Engineer: The target is an ACT domain-containing protein from Tumebacillus: MTHALFICCSNPVQILGPVAMSLTQEGLSMDAMTISQREELAELHLSVTGDEDAVERFRKQLQDVRGVQLATNLSTDEQGWFISSQINEVYA

The starting nanobody, numbered sequentially along its chain, is: QVQLQESGGGLVQAGGSLRLSCVASGRISPRNLMVWFRQAPGKERKFVAAIRGGSIEYAESVKGRFTISRDNAKNTVHLQMNSLKPEDTAVYYCHSPDGRYFVSYWGKGTQVTVSS

Computed backbone of the complex, before any changes:
Amino acid sequence: MTHALFICCSNPVQILGPVAMSLTQEGLSMDAMTISQREELAELHLSVTGDEDAVERFRKQLQDVRGVQLATNLSTDEQGWFISSQINEVYA
Amino acid sequence: QVQLQESGGGLVQAGGSLRLSCVASGRISPRNLMVWFRQAPGKERKFVAAIRGGSIEYAESVKGRFTISRDNAKNTVHLQMNSLKPEDTAVYYCHSPDGRYFVSYWGKGTQVTVSS
């Protein structure tokens, strides 16, 4: 099952090693990663595939990494979001 | 446009309390992750608290003093700040990331000043 993880950190380069190590240790696949920097805060969005319990252990491991301020699983119920990416409405 | 609007900041003495509110536009689901960050002068923006559904997280520096809550009917998130310290002085920002679509929403911030 695929999970969307959201991580806030000060320096994303410093957490990439721990991310890779924890994915390997838990037997998880990373399908996508994006990194964005905003006003001295970096946001990592990860798409991770694997066992639900392994994903939760991964999340907890990342929360304990030096420099990580928040690690949370954004995967939620089936009702989903009201999508803000309806571009026509944003730019009309 | 999609907007987050913070309110409730102000000047308070150490040991005092403030309650911040963040009203989300109707395009931001009441079920979305809502996060409070703060930024002290000359410092990086830091995580404070987050809420989504029944899950709540706090930064260690605010545990036991701050409480995040959500009023889904009003699409509003609150941050109750008790036992305030001068170190809590910062601009507080409301933030809502959407990992499904890789978009983020930020408010303009509200100033909290804690005098000693």

Analyst: All structures and effects here are computed, with each outcome drawn from comparing predicted interfaces rather than from measurement.

Engineer: What does N32D+E57D do, in CDR1 and CDR2?

Analyst: Predicted binding is essentially unchanged. Neither the start nor this mutant docks reliably, so adding one acid and shortening another has no contacts to be judged by.

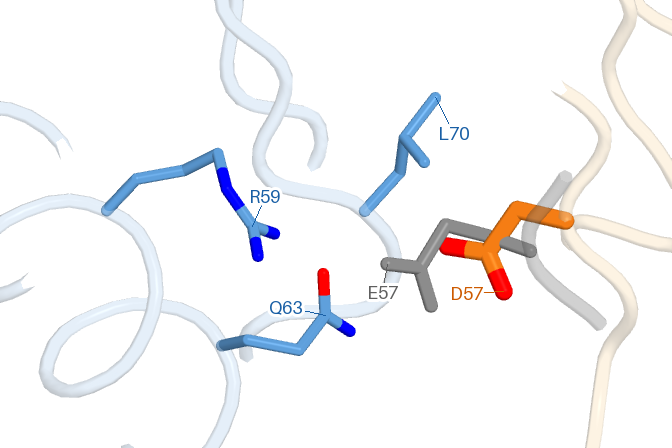
E57D near target Arg59, Gln63 and Leu70, with the old side chain gray, the new one orange and target residues blue. Only one of the repeated predictions is pictured each time, with dashes for its possible hydrogen bonds; a bond that most other predictions lack is treated as absent in the text.

Engineer: And R52K+S55D+E57G, all in CDR2?

Analyst: It performs about the same in silico. The placement is still uncertain, and the starting sequence stays.

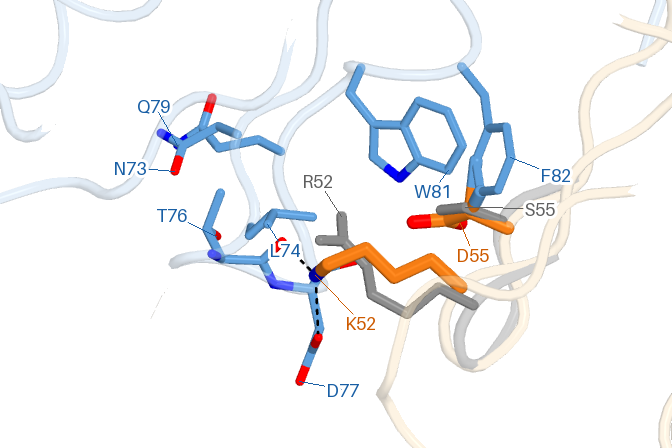
R52K and S55D with target Asn73, Asp77, Gln79 and Phe82.

Engineer: What about G26E+N32Y in CDR1, together with S96D in CDR3?

Analyst: The calculation disfavors it. Two acids and an aromatic ring bring no dependable pose, so contacts cannot explain the decline.

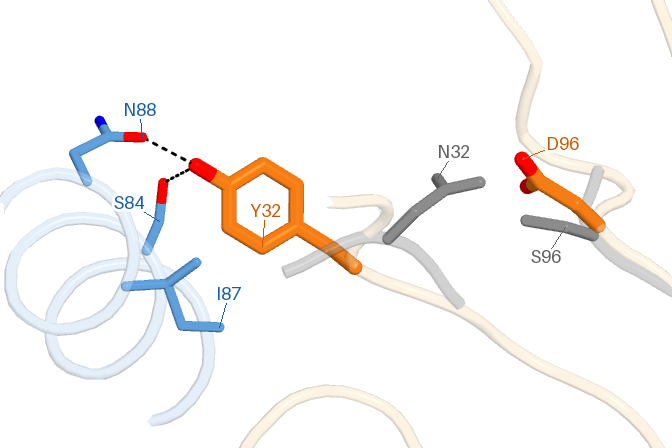
N32Y and S96D with target Ser84, Ile87 and Asn88.

Engineer: How does R27F+A50M+G99S+Y101N fare, spread over all three CDRs?

Analyst: The calculation is about neutral on it. The nanobody still finds no settled position, and these mutations are dropped.

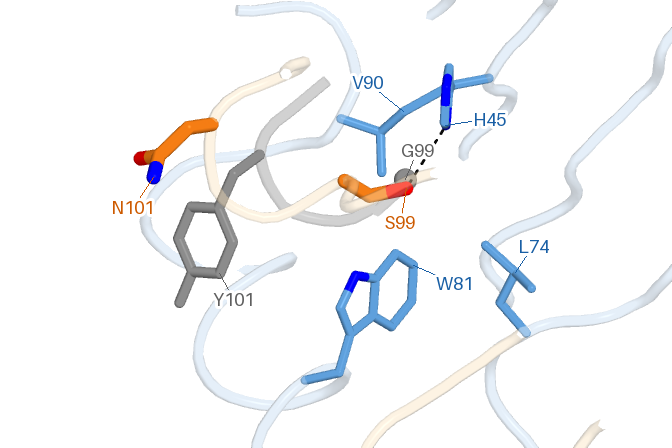
G99S and Y101N with target His45, Leu74, Trp81 and Val90.

Engineer: Take L33T+Y58I+F102M, one mutation per CDR.

Analyst: The modelled interface improves, and this becomes the best design so far. A defined pose appears. Binder Thr33 rests against target Leu74 and hydrogen-bonds to Asp77, while Met102 lies across target Ala32, Met33, Thr34, His45 and Leu46. A flexible methionine may fit that strand surface better than a rigid ring. Binder Ile58 makes no lasting contact, but no mutation can be credited separately.

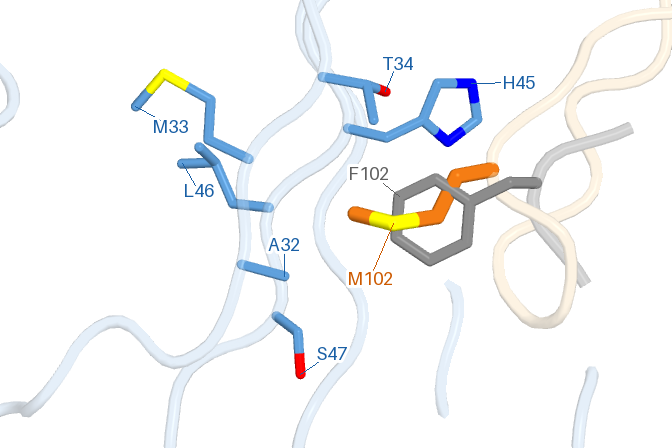
F102M with target Ala32, Met33, Thr34, His45 and Leu46.

Engineer: On that background, what comes of T33P+E57R+Y101L, again across the CDRs?

Analyst: Predicted binding is reduced, and the pose becomes uncertain. Proline lacks the hydrogen-bond donors of binder Thr33. Binder Glu57 had a salt bridge with target Arg59, which an arginine would probably repel. Either could contribute, whereas binder Tyr101 had no steady contact to lose.

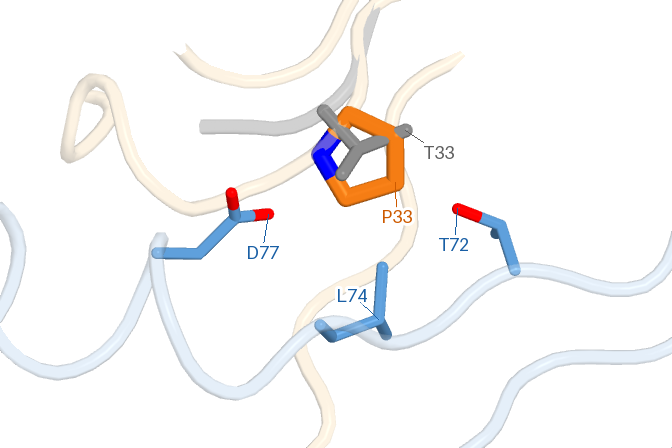
T33P with target Thr72, Leu74 and Asp77.

Engineer: What happens with A50L+R52K+I56Y+E57G in CDR2?

Analyst: It outperforms the best design so far in silico, and all four carry forward. The pose shifts. Binder Leu50 meets target Leu70 as alanine did. Lys52 keeps arginine's hydrogen bond to target Thr72, adds one to the Asn73 backbone and touches Asp77. Binder Tyr56 has no steady partner, and Gly57 gives up the salt bridge.

Elsewhere, binder Thr33 loses its bonds to target Asp77, which now pairs with binder Arg31, and framework Arg45 bonds to target Gln69. Two of these mutations were in an earlier neutral mutant, so the background may matter.

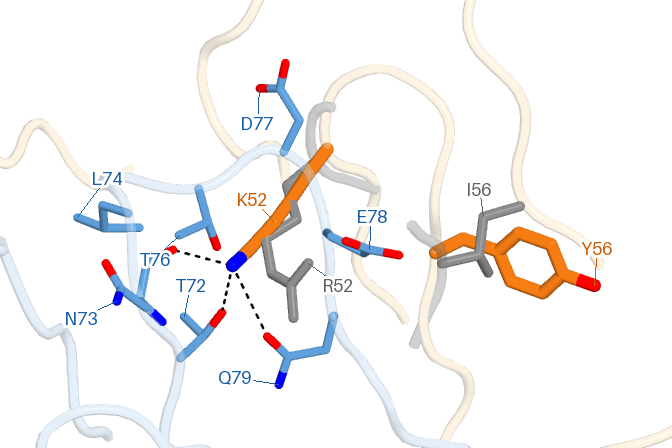
R52K and I56Y with target Thr72, Asn73, Asp77 and Gln79.

Engineer: And V35G, at the end of CDR1?

Analyst: Predicted binding stays about level. Binder Val35 only grazes target Leu70, so glycine removes little, though a few contacts rearrange elsewhere. Valine is retained.

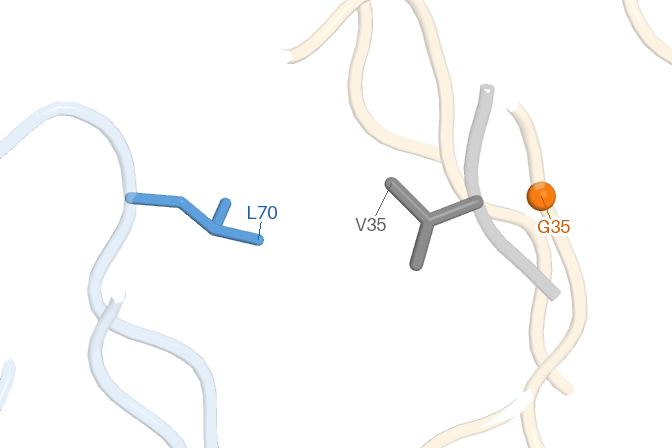
V35G with target Leu70.

Engineer: What about S55D alone, in CDR2?

Analyst: The calculation favors it, and it joins the best design so far. Binder Ser55 bonded to the backbone of target Asp77 and Gln79, beside Glu78. In a shifted pose, Asp55 instead hydrogen-bonds to target Ser85 and the Gln86 backbone and lies against Ile87. A carboxylate plausibly suits these donors better than the earlier acidic stretch.

Binder Arg31 trades its salt bridge for contact with target Trp81, and binder Phe47 and Leu50 reach target Tyr91. Binder Tyr56 and Ile58 now pair backbones with target Asn88, Glu89 and Tyr91, much like neighboring strands. The same mutation was in a neutral mutant of the start, so its benefit probably needs the intervening changes.

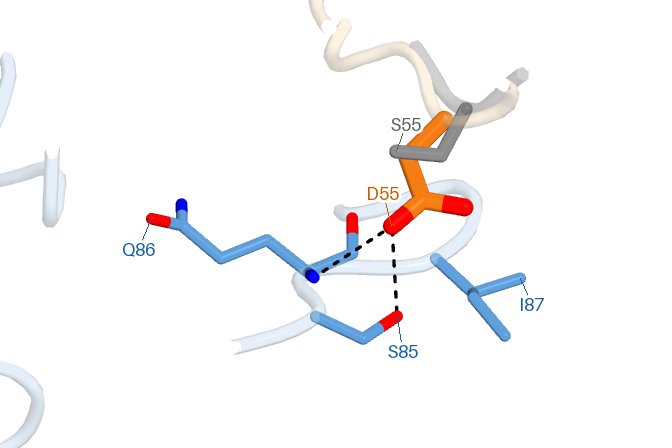
S55D with target Ser85, Gln86 and Ile87.

Engineer: How does P30S do, in CDR1?

Analyst: The modelled interface deteriorates, so proline stays. Neither residue steadily touches the target, yet binder Arg31 loses target Trp81, Lys52 loses Phe82, and framework Glu44 loses its bond to Glu40. The effect seems indirect, perhaps through loop shape.

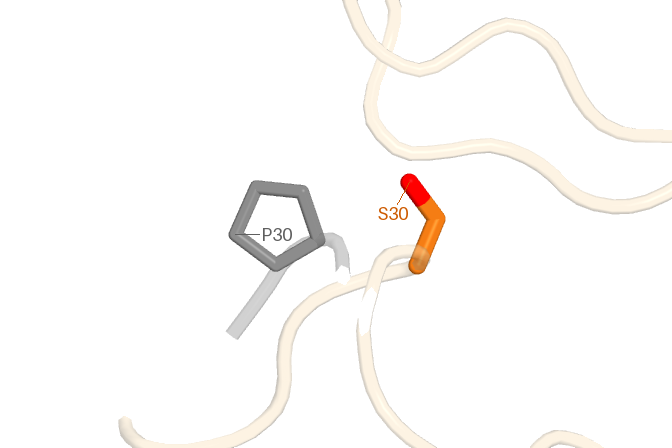
P30S, with no target residue close enough to be drawn.

Engineer: Consider N32D+T33P+I58A+G99D, involving every CDR.

Analyst: Predicted binding is sharply reduced, and no reliable pose survives. Binder Thr33 sat against target Leu74, and Ile58 against Val90, where alanine offers less surface. Binder Asn32 brushed target Phe82, and Gly99 brushed Ala4, His45 and Leu74. Acids may be awkward in those largely nonpolar surroundings, but the blame cannot be divided.

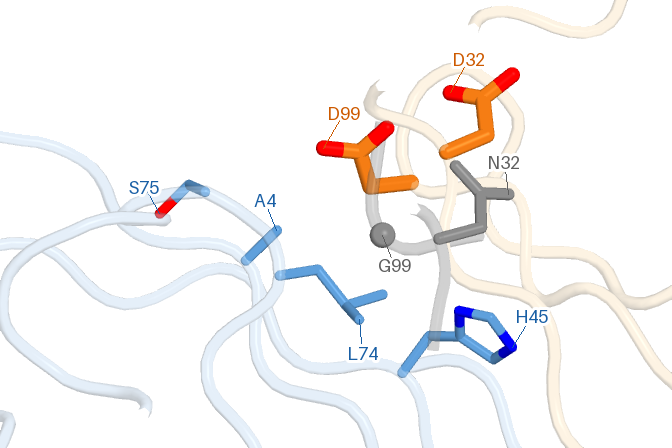
G99D and N32D with target Ala4, His45, Leu74 and Ser75.

Engineer: What if N32D goes with P97A+S104A in CDR3?

Analyst: It underperforms by a wide margin in silico, and the docking again becomes uncertain. Binder Pro97 nestled against target Phe6 and Leu74, and Ser104 hydrogen-bonded to target Glu43 and His45. Losing the ring and the hydroxyl plausibly loosens CDR3, although Asp32 may also contribute.

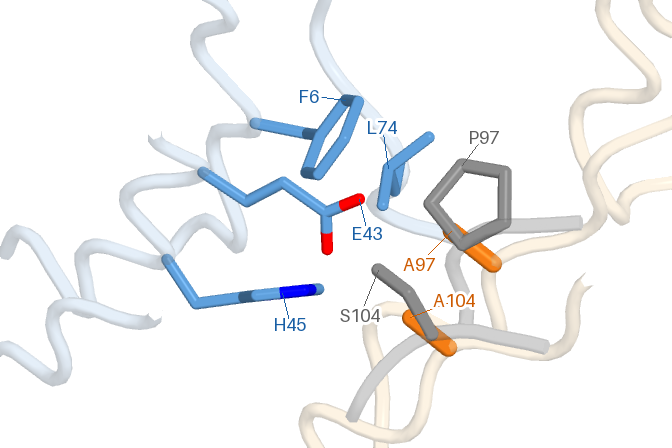
P97A and S104A with target Phe6, Glu43, His45 and Leu74.

Engineer: And K52R+D55S+G57Q+I58Y in CDR2?

Analyst: The calculation strongly disfavors it. The pose moves, and binder Arg52 keeps target Thr72 and touches Asp77 but lacks lysine's contacts with Asn73, Phe82 and Gln86. Binder Ser55 and Tyr58 have no steady partners, and Gln57 only skims target Gln63 and Leu70. CDR2 appears to release the target's C-terminal segment.

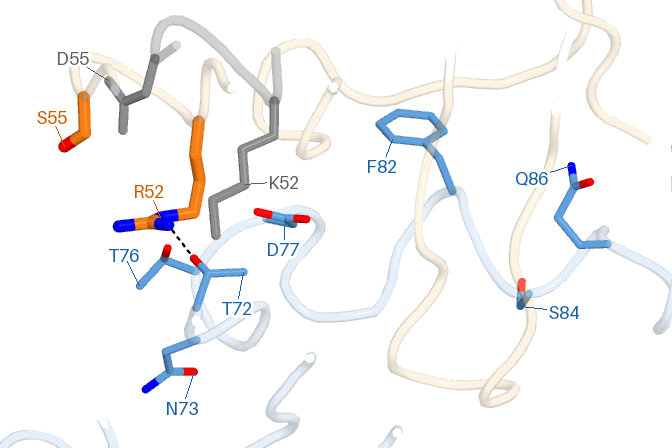
K52R and D55S with target Thr72, Asp77, Phe82 and Gln86.

Engineer: What does K52Y+Y56F in CDR2 do alongside D98R+G99T in CDR3?

Analyst: The modelled interface deteriorates severely, leaving no trustworthy pose. Tyrosine may be unable to reproduce the hydrogen bonds of binder Lys52. Phe56 could in principle keep its backbone pairing. Binder Asp98 and Gly99 lay close to target His45 and Leu74, where larger side chains might crowd. These causes remain unseparated.

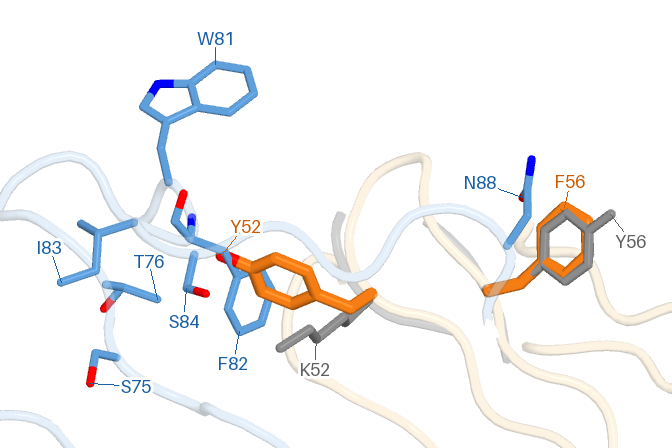
K52Y and Y56F with target Trp81, Phe82, Ser84 and Asn88.

Engineer: How about D55V+Y56T, neighbors in CDR2?

Analyst: Predicted binding falls steeply. Binder Val55 has no side-chain acceptor and loses target Ser85, Gln86 and Ile87. Thr56 merely brushes target Val90 and Tyr91, without tyrosine's backbone bonds to Asn88 and Glu89. As the pose shifts, binder Phe47 and Leu50 also leave target Tyr91, suggesting that these contacts depend on one another.

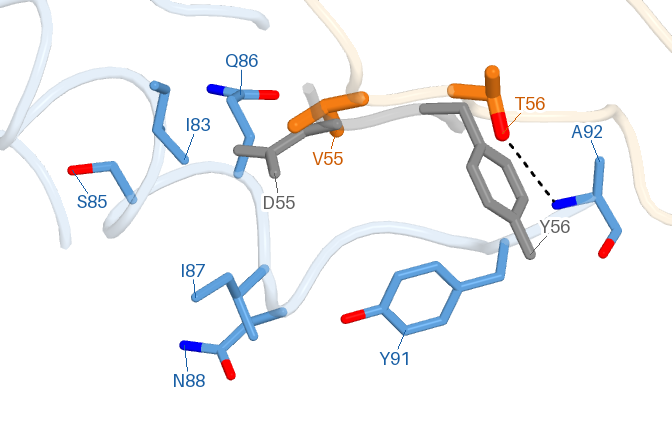
D55V and Y56T with target Ser85, Gln86, Asn88 and Tyr91.

Engineer: And L50A+K52R+Y56T+I58Y, also in CDR2?

Analyst: It underperforms heavily in silico. In an altered pose, binder Ala50 touches target Leu70 but no longer Tyr91, and Arg52 retains only the bond to the target's Asn73 backbone. Binder Thr56 and Tyr58 lose the strand pairing. Asp55 is still present, so it seems insufficient alone.

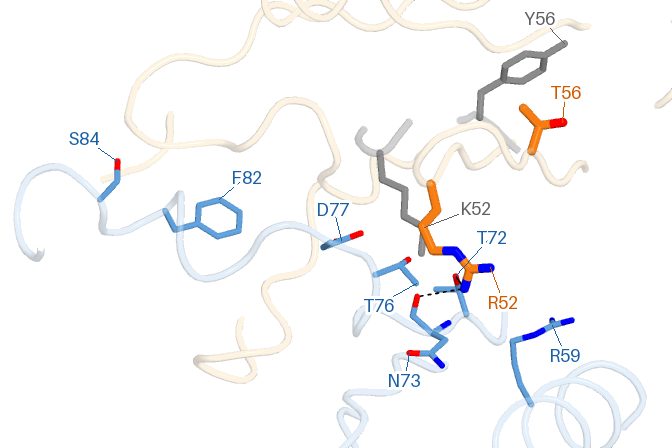
K52R and Y56T with target Thr72, Asn73, Asp77 and Phe82.

Engineer: What about P30S in CDR1 with H95I in CDR3?

Analyst: It is favored by the calculation, and both mutations are kept. Binder His95 touched target Phe6 and hydrogen-bonded to Glu43, whereas Ile95, like Ser30, has no steady target contact. Binder Glu44 also loses its bond to target Glu40. Since P30S alone was disfavored, H95I appears responsible, at least alongside Ser30, but the contacts do not explain why.

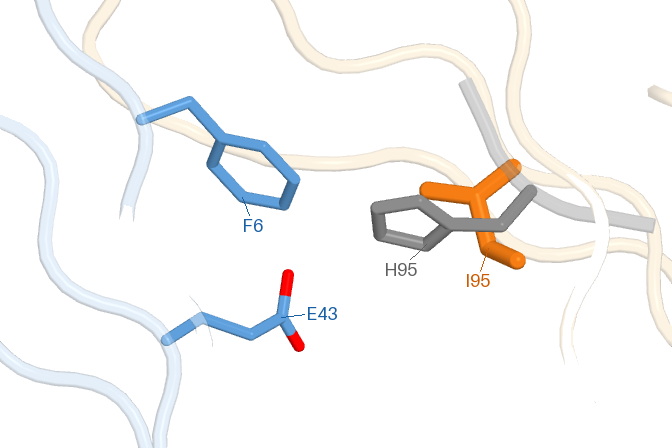
H95I with target Phe6 and Glu43.

Engineer: Which design is best overall?

Analyst: That one, with a confidently modelled interface and predicted binding far better than the start's. It carries P30S+L33T+A50L+R52K+S55D+I56Y+E57G+Y58I+H95I+F102M and reads: QVQLQESGGGLVQAGGSLRLSCVASGRISSRNTMVWFRQAPGKERKFVALIKGGDYGIAESVKGRFTISRDNAKNTVHLQMNSLKPEDTAVYYCISPDGRYMVSYWGKGTQVTVSS

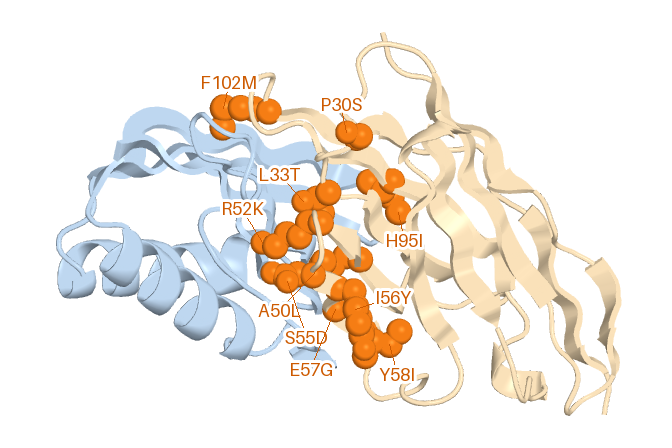
The whole final complex, with the target pale blue, the binder pale orange and side chains that differ from the start as orange spheres.

Engineer: What does this target want from a binder?

Analyst: The predictions favor a CDR2 that runs along the target's C-terminal segment. Binder position 55 suits a short acceptor, aspartate, facing target Ser85, the clearest single gain. Lys52 supplies a long, flexible donor for target Thr72, Asn73 and Gln86. Tyr56 and Ile58 pair backbones with target Asn88, Glu89 and Tyr91, while the hydrophobic Leu50 and framework Phe47 cover target Leu70 and Tyr91.

In CDR3, they favor nonpolar side chains at Pro97, against target Phe6 and Leu74, and at Met102, across target Ala32 to Thr34, plus a small hydroxyl at Ser104 for target Glu43 and His45. Isoleucine is preferred at binder position 95 despite making no steady contact. Binder Thr33 adds packing on target Leu74, and framework Phe37 and Trp106 flank target Leu41.

The predictions argue against P30S alone. They also caution against proline at binder position 33, replacing Lys52, Asp55, Tyr56 or Ile58, trimming Pro97 or Ser104, and enlarging Gly99, though those warnings all come from combined mutations.